Nanobody variants against a MoaD/ThiS family protein

The binder covers a surface of short strands and connecting loops on a MoaD/ThiS family protein from Enterobacterales, together with the C-terminal tail of that protein. All structures are predicted, and every effect on binding is a judgement computed from the modelled interface, with nothing measured.

Target sequence: MIEISLPESLKITSKIKTEAKSINEVLLEIRNIHPEAFKLIAIEKDESCKLKPFITLFINSTMSVDSNPALADGDHLTFEVAISGG

Starting nanobody: EVQLVESGGGVVQPGRSLRLSCAASGFTFSSYIMHWVRQAPGKGLEWIGNILPDGTTYYNPSLKSLVTISRDDSTNTLYLQMNSLRAEDTAIYYCARDESGEGWTFTDDFSWGKGTLVTVSS

Co-folded model of the target and the binder:
């Protein structure tokens, strides 16, 4: 079971729990449960889902730089939007 | 051949500031999104941020504007300004060229420099 936290700007405080095993499956679940969150962080293309540019992914508080990281039971995923500078 | 050479690393005391440079050659620098990434001892890579051709910058939320990225297209140079340095900022700092054109925060499609070591120690 993987736990998911959505970007703070959306003010969605409930945690999503899923049996998903890949980032694509995680994104599909987010699309079903919180479609507005999906629109902020992801796109649909060719019947799959991918993160948008400038979205950061954290796994257990460590930022992932791998677009398809290994996911394990007990992992906590956090999606955030990169901070725009001036 | 694409070359990226970082410089400006070294030993600095906590609380000090440091500016790193990345000299780019072998490509049209002004047309590419450029990134900074770091790796602390014993840890994975951490994306710091990027800068687009138009000068727009994006940063890792966990760094909370402790860093500033800039570019000088007339000298083909990318910069990373770091302020109020802490021991946890000790890392090898890499510049990278975005091969995707999309500005992903993932490093799958980066061309990498060799890195410059920054050690923050009292």
């Amino acid at each position: 079971m993987i736990e998911i936290s959505l970007p703070e700007s959306l003010k969605i405080t409930s945690k999503i729990k899923t049996e998903a095993k890949s980032i694509n499956e995680v994104l599909l679940e987010i699309r079903n449960i919180h479609p507005e969150a999906f629109k902020l962080i992801a796109i649909e293309k060719d019947e799959s889902c991918k993160l948008k540019p400038f979205i950061t992914l954290f796994i257990n508080s460590t930022m992932s730089v791998d677009s398809n990281p290994a996911l394990a039971d007990g992992d906590h995923l956090t999606f955030e939007v990169a901070i725009s500078g001036g | 051949e694409v070359q990226l050479v970082e410089s400006g690393g070294g030993v600095v005391q906590p609380g000090r500031s440091l500016r790193l440079s990345c000299a780019a050659s072998g490509f049209t620098f002004s047309s590419y999104i450029m990134h900074w990434v770091r790796q602390a001892p014993g840890k994975g890579l951490e994306w710091i941020g990027n800068i687009l051709p138009d000068g727009t910058t994006y940063y890792n939320p966990s760094l909370k504007s402790l860093v500033t990225i800039s570019r000088d297209d007339s000298t083909n140079t990318l910069y990373l300004q770091m302020n109020s340095l802490r021991a946890e900022d000790t890392a090898i700092y890499y510049c990278a060229r975005d091969e995707s054109g999309e500005g992903w925060t993932f490093t799958d499609d980066f061309s990498w420099g060799k890195g410059t070591l920054v050690t923050v120690s009292s």

Numbering is sequential along each chain and follows no antibody scheme. Binder residues 103 to 108, in CDR3, lie across target residues L51 to L57 and the loop from S64 to S67. CDR2 meets target F54 and runs along the tail from A82 to G85. The binder framework also takes part, with L45 against target V65 and W47 against target T56, M63 and A82.

All changes are in the binder. Each round alters the incumbent, the best design so far, and is compared with it.

Round 1. Y58R/Y59R replaces two CDR2 tyrosines. Y58 rests against target F54, A82 and S84, while Y59 touches target G85 and shares a backbone hydrogen bond with I83. The pair is favored by the calculation and becomes the incumbent. R58 keeps F54 and A82, and R59 keeps the backbone bond while packing against I83 instead of G85. Elsewhere, binder P61 reaches target E80, and binder D108 bonds to the backbone of target S67. A better fit along the tail may contribute, but neither arginine can be credited alone.

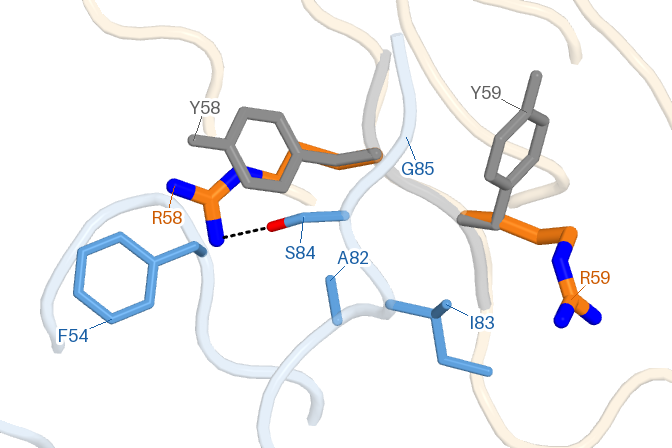
Y58R/Y59R, with old side chains in gray, new ones in orange and target F54, A82, I83, S84 and G85 in blue. Each close-up shows one of several predicted models, with close polar atoms joined by dashes; the text goes by what most predictions agree on, which may be fewer bonds.

Round 2. W104Y alters a CDR3 aromatic that lies over target L51, K52 and P53. The calculation favors the tyrosine, which is carried forward. Y104 retains K52 and P53 and exchanges L51 for K50. A smaller ring with a polar hydroxyl plausibly suits a patch flanked by lysines.

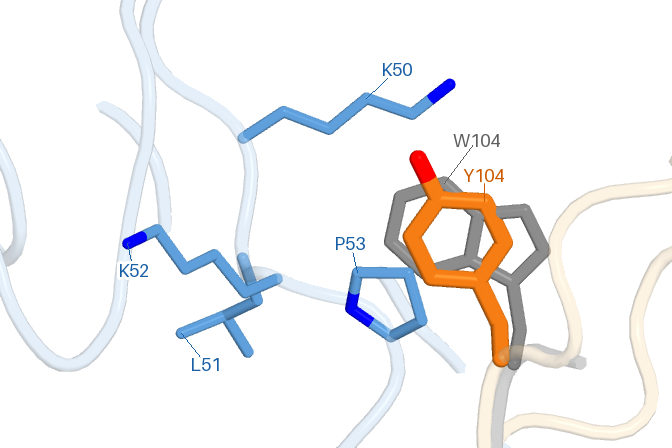
W104Y beside target K50, L51, K52 and P53.

Round 3. D108Y replaces a CDR3 aspartate that hydrogen bonds to the side chain and backbone of target S67, close to the like charge of target D66. It is strongly disfavored, and the binder can no longer be placed with confidence. Any relief of charge repulsion seems to be outweighed by lost hydrogen bonds or the bulk of the ring.

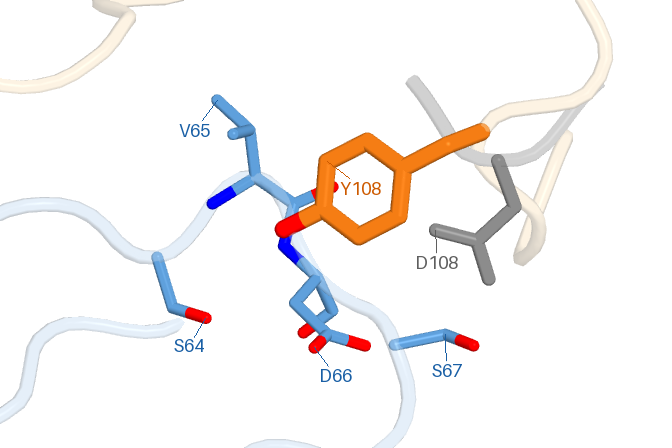
D108Y superimposed on the incumbent's pose, with target S64, V65, D66 and S67.

Round 4. F106I changes the CDR3 residue that sits among target L51, L57, V65, D66 and S67. The calculation disfavors it by a wide margin and yields no reliable arrangement of the complex. Isoleucine is also hydrophobic, but its shorter, branched side chain probably cannot span this site as the flat ring does.

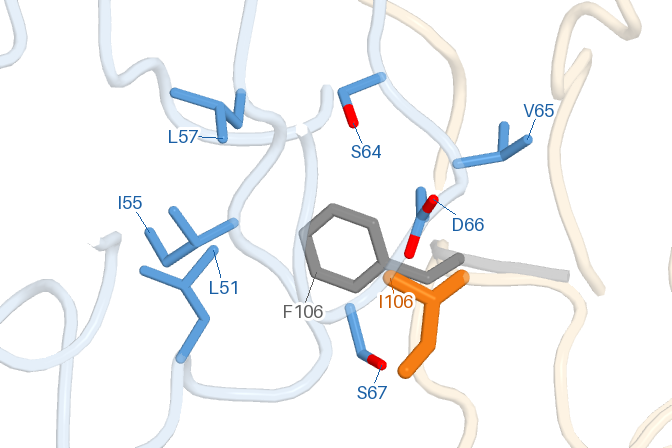
F106I among target L51, I55, L57 and S64 to S67.

Round 5. R59M substitutes the CDR2 arginine that lies against target I83 and bonds to its backbone. Methionine is disfavored, so R59 stays. The main-chain hydrogen bond survives, but the packing with I83 disappears and no other contact replaces it, which may account for the decline.

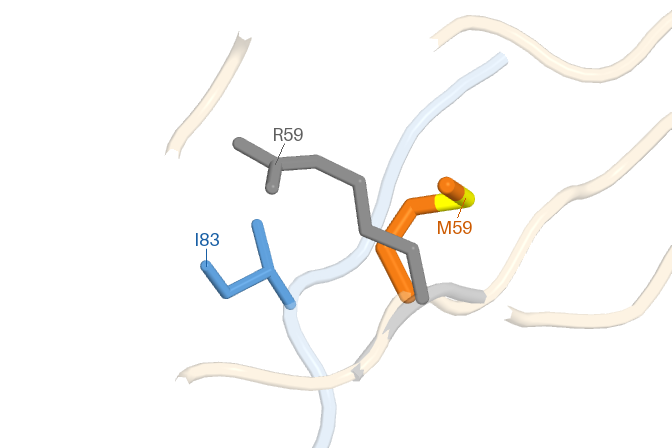
R59M next to target I83.

Round 6. D108E lengthens the acidic side chain that bonds to target S67 near D66. This change is favored by the calculation and enters the incumbent. E108 makes the same bonds and remains near D66, while binder T107 loses its side-chain bond to the backbone of target V65. The contacts do not explain the gain, although the extra methylene may let the carboxylate meet S67 with less strain.

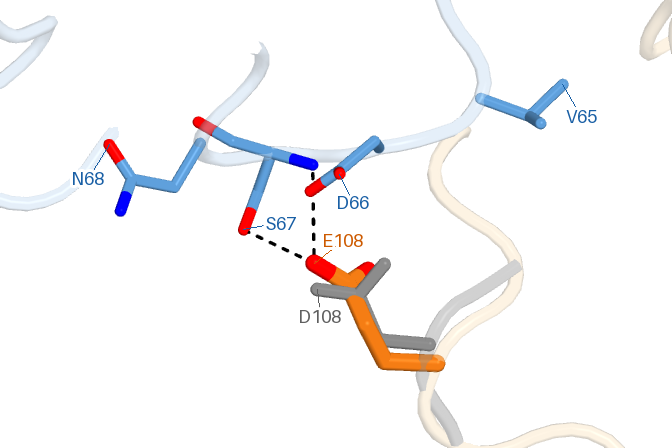
D108E beside target V65, D66, S67 and N68.

Round 7. F106H puts an imidazole in place of the phenyl ring that bridges target L51 and L57 and the loop from V65 to S67. The variant is heavily disfavored. H106 still meets the loop but loses both leucines, and binder L45 and P61 part from target V65 and E80, respectively. A ring alone appears insufficient, with the leucines likely needing a larger, less polar partner.

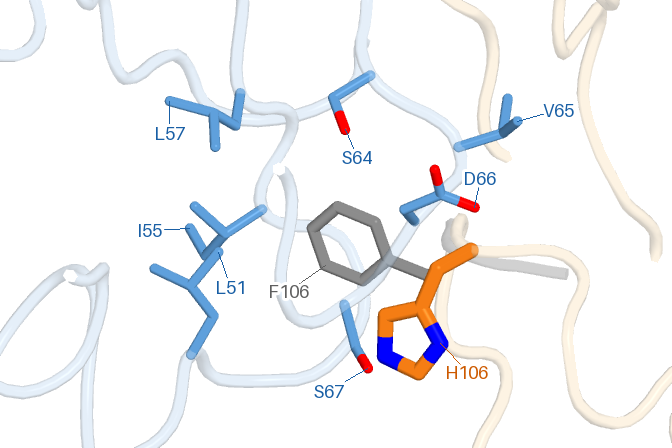
F106H with target L51, I55, L57 and S64 to S67.

Round 8. Y104D/E108N alters two CDR3 positions, where Y104 covers target K50, K52 and P53 and E108 bonds to target S67. The calculation strongly disfavors the combination and leaves the binding geometry uncertain. An acid near the lysines might seem complementary, but it costs the aromatic surface, and asparagine removes the carboxylate at 108. Either loss could be responsible.

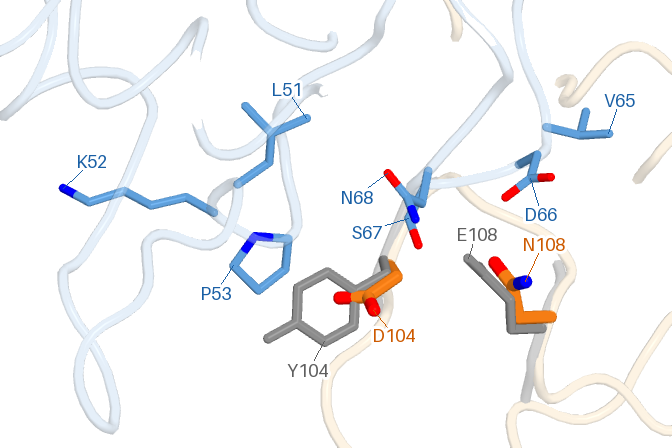
Y104D/E108N with target L51 to P53 and V65 to N68.

Round 9. T57S/G103T pairs a CDR2 change with one in CDR3. T57 shares a backbone hydrogen bond with target G85, and G103 only grazes target P53. Together the changes are strongly disfavored, and no dependable placement emerges. Glycine allows backbone angles that threonine resists, so CDR3 may be distorted, although the effect of T57S cannot be separated out.

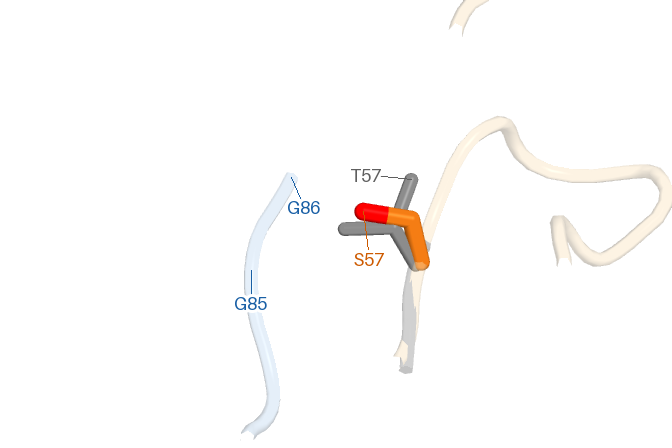
T57S superimposed on the incumbent's pose, with target G85 and G86.

Round 10. F106N places a small amide where the phenyl ring contacts target L51, L57 and V65 to S67. The calculation disfavors it sharply, and the modelled complex is too uncertain to assign contacts. As with isoleucine and histidine, the likely cause is the loss of a large nonpolar surface able to reach the leucines.

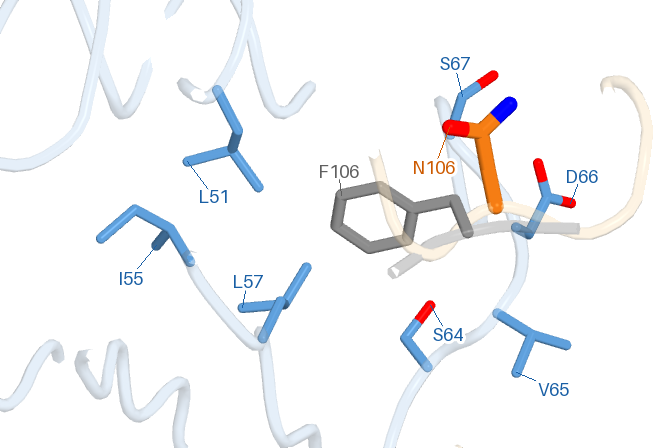
F106N among target L51, I55, L57 and S64 to S67.

Round 11. Y104W/T105P changes adjacent CDR3 residues. Y104 lies along target K50, K52 and P53, while T105 touches target T56 and bonds to the backbone of I55. The pair is disfavored. W104 keeps K50 and P53, loses K52 and bonds to the backbone of target L51, and P105 contacts only target M63. Proline has no donor for the I55 bond, and tryptophan already trails tyrosine in round 2, so both changes may carry a cost.

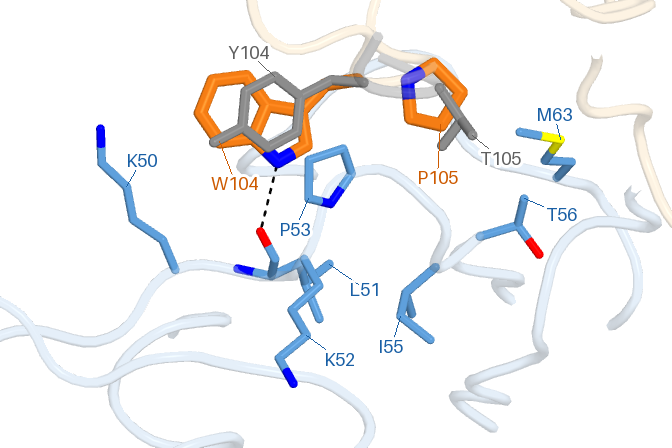
Y104W/T105P with target K50 to P53, I55, T56 and M63.

Round 12. T105W enlarges the threonine that bonds to the backbone of target I55 beside target T56. It is strongly disfavored by the calculation, which settles on no trustworthy pose. A position this close to the target main chain probably has little room for an indole, and the threonine hydroxyl is lost as well.

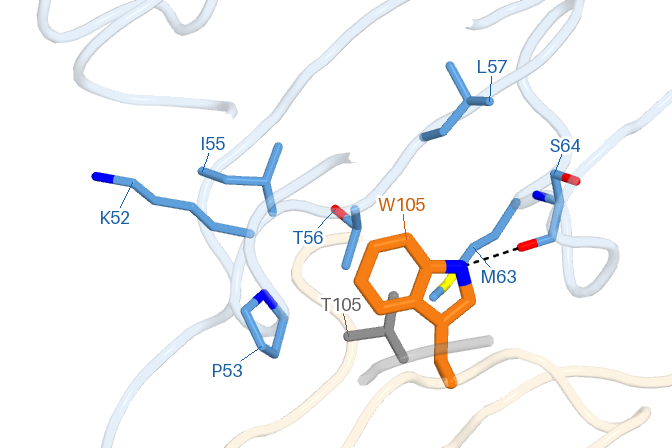
T105W with target K52, P53, I55 to L57, M63 and S64.

Round 13. T56V/R59Y alters CDR2, where binder T56 just brushes target G85 and G86 and R59 lies against target I83. The calculation is essentially indifferent, and the incumbent stands. V56 makes no lasting contact, while Y59 keeps the backbone bond to I83 and shifts its packing to G85. That substitute contact, which methionine lacks, may explain the tolerance, though the two changes could also offset each other.

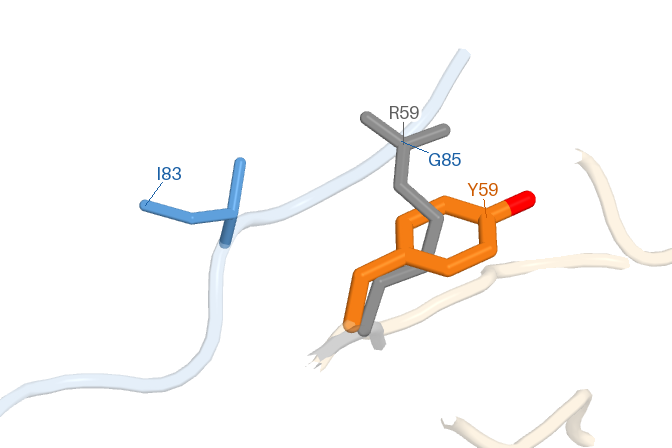
R59Y beside target I83 and G85.

Round 14. T105P/T107L replaces two CDR3 threonines. T105 engages target I55 and T56, and T107 rests on target V65 and pairs with its backbone. The outcome is a strongly disfavored variant. P105 again trades its contacts for target M63, whereas L107 preserves those of T107. Binder L45 loses V65, and new bonds from binder T57 and Y104 to the backbones of target G85 and L51 do not compensate. The missing I55 bond is a plausible cost, but the leucine may add its own.

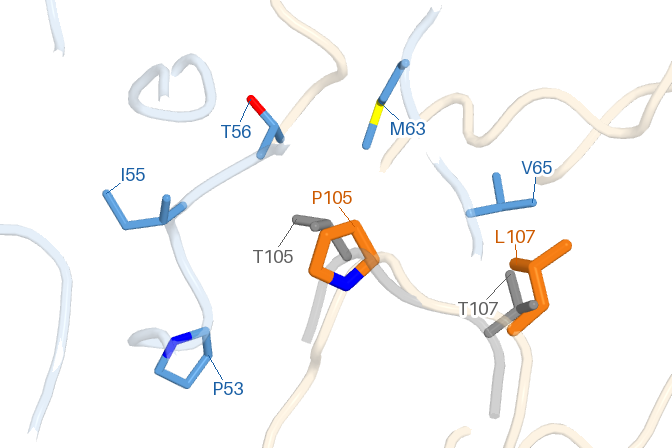
T105P/T107L with target P53, I55, T56, M63 and V65.

Round 15. T107K introduces a long, charged side chain at the position that packs and pairs backbones with target V65. The calculation disfavors it heavily. K107 retains both interactions, so the contacts leave the result unexplained. One possibility, also consistent with round 14, is that the β-branched threonine helps hold this part of CDR3 in an extended shape.

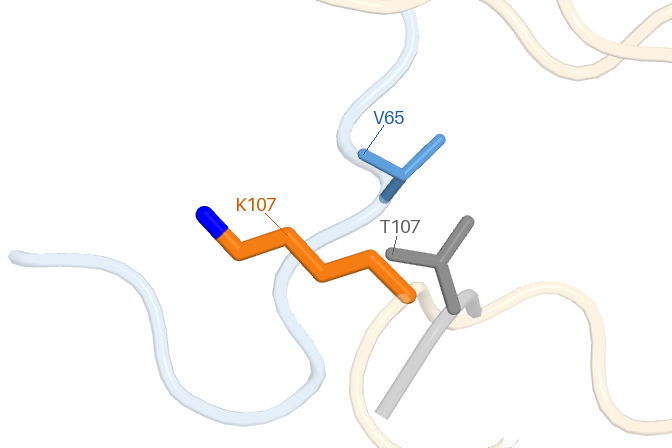
T107K next to target V65.

Round 16. T56S/R58W changes binder T56, at the fringe of target G85 and G86, and R58, which contacts target F54 and A82. Favored by the calculation, this variant becomes the incumbent. S56 has no persistent contact, while W58 adds target S84 to F54 and A82. Target F54 also gains packing from binder L52 and T105 and a backbone hydrogen bond with G103. The broad indole may help both CDRs close around F54, although its effect is not isolated from that of the serine.

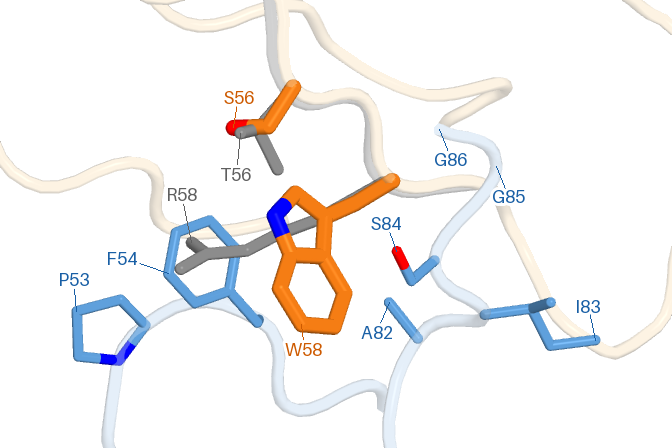
T56S/R58W with target P53, F54 and A82 to G86.

Round 17. E108H replaces the glutamate that hydrogen bonds to target S67 near the negative charge of D66. Histidine is disfavored by a large margin. H108 makes only glancing contact with S67, binder F106 loses target L57, and binder N60 loses target M63. The S67 bond may therefore help to seat the neighboring parts of the binder.

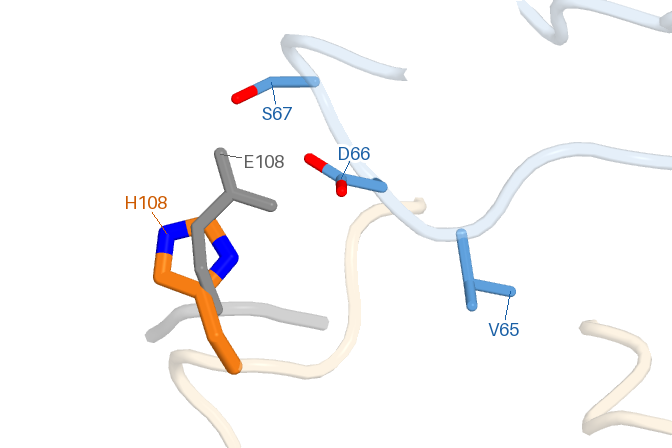
E108H beside target V65, D66 and S67.

Round 18. L52D/F106I changes a CDR2 leucine that touches target F54 and the CDR3 ring that spans target L51, L57 and V65 to S67. The calculation strongly disfavors the pair. D52 holds no stable contact, and I106 meets the loop but neither leucine. Binder G103 loses its bond to F54, and binder N60 parts from target M63. F106I is already strongly disfavored alone in round 4, so any added cost of a charge beside F54 is uncertain.

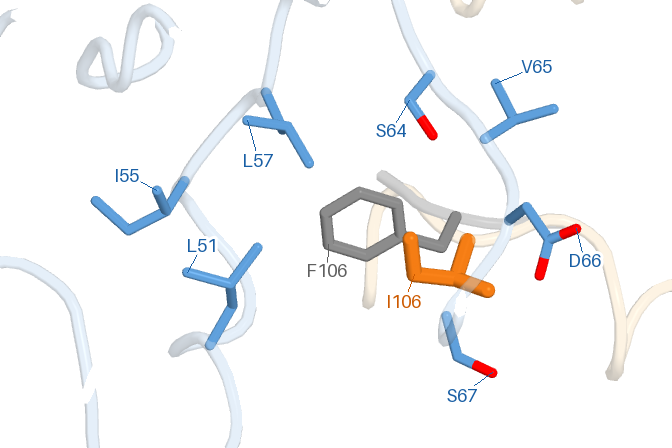
F106I with target L51, I55, L57 and S64 to S67.

The best design overall is the incumbent from round 16, which differs from the start by T56S/Y58W/Y59R/W104Y/D108E. The calculation strongly favors it over the starting nanobody, and its interface is predicted with confidence.

Final nanobody: EVQLVESGGGVVQPGRSLRLSCAASGFTFSSYIMHWVRQAPGKGLEWIGNILPDGSTWRNPSLKSLVTISRDDSTNTLYLQMNSLRAEDTAIYYCARDESGEGYTFTEDFSWGKGTLVTVSS

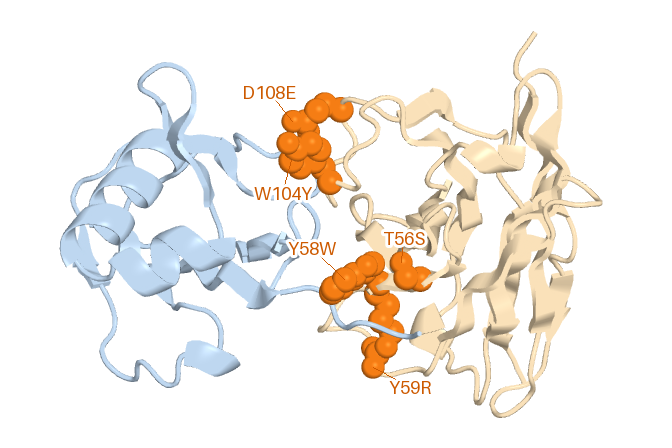
The whole final complex, with the target in pale blue, the binder in pale orange and side chains that differ from the start as orange spheres.

Against this target, the predictions favor an interface carried largely by CDR3. The clearest preference is for phenylalanine at binder position 106, where a large nonpolar ring reaches target L51 and L57. Threonine is preferred on both sides, with T105 bonding to the backbone of target I55 and T107 pairing with target V65. Tyrosine at 104 suits target K50, K52 and P53 and hydrogen bonds to K50 in the final model. Position 108 does best with an acid that bonds to target S67, glutamate ahead of aspartate, despite the nearby D66.

In CDR2, the favored design pairs backbones with the target tail through T57 and R59, and sets L52 and W58 against target F54, although the evidence at 52, 57 and 58 comes only from paired changes. Arginine at 59 is preferred to methionine, while tyrosine may be tolerated. Binder position 56 offers little direct contact.

The predictions argue against smaller or more polar residues at 106, tryptophan and probably proline at 105, lysine at 107, and tyrosine or histidine at 108. More tentatively, they also argue against giving up the glycine at 103 or the aromatic ring at 104.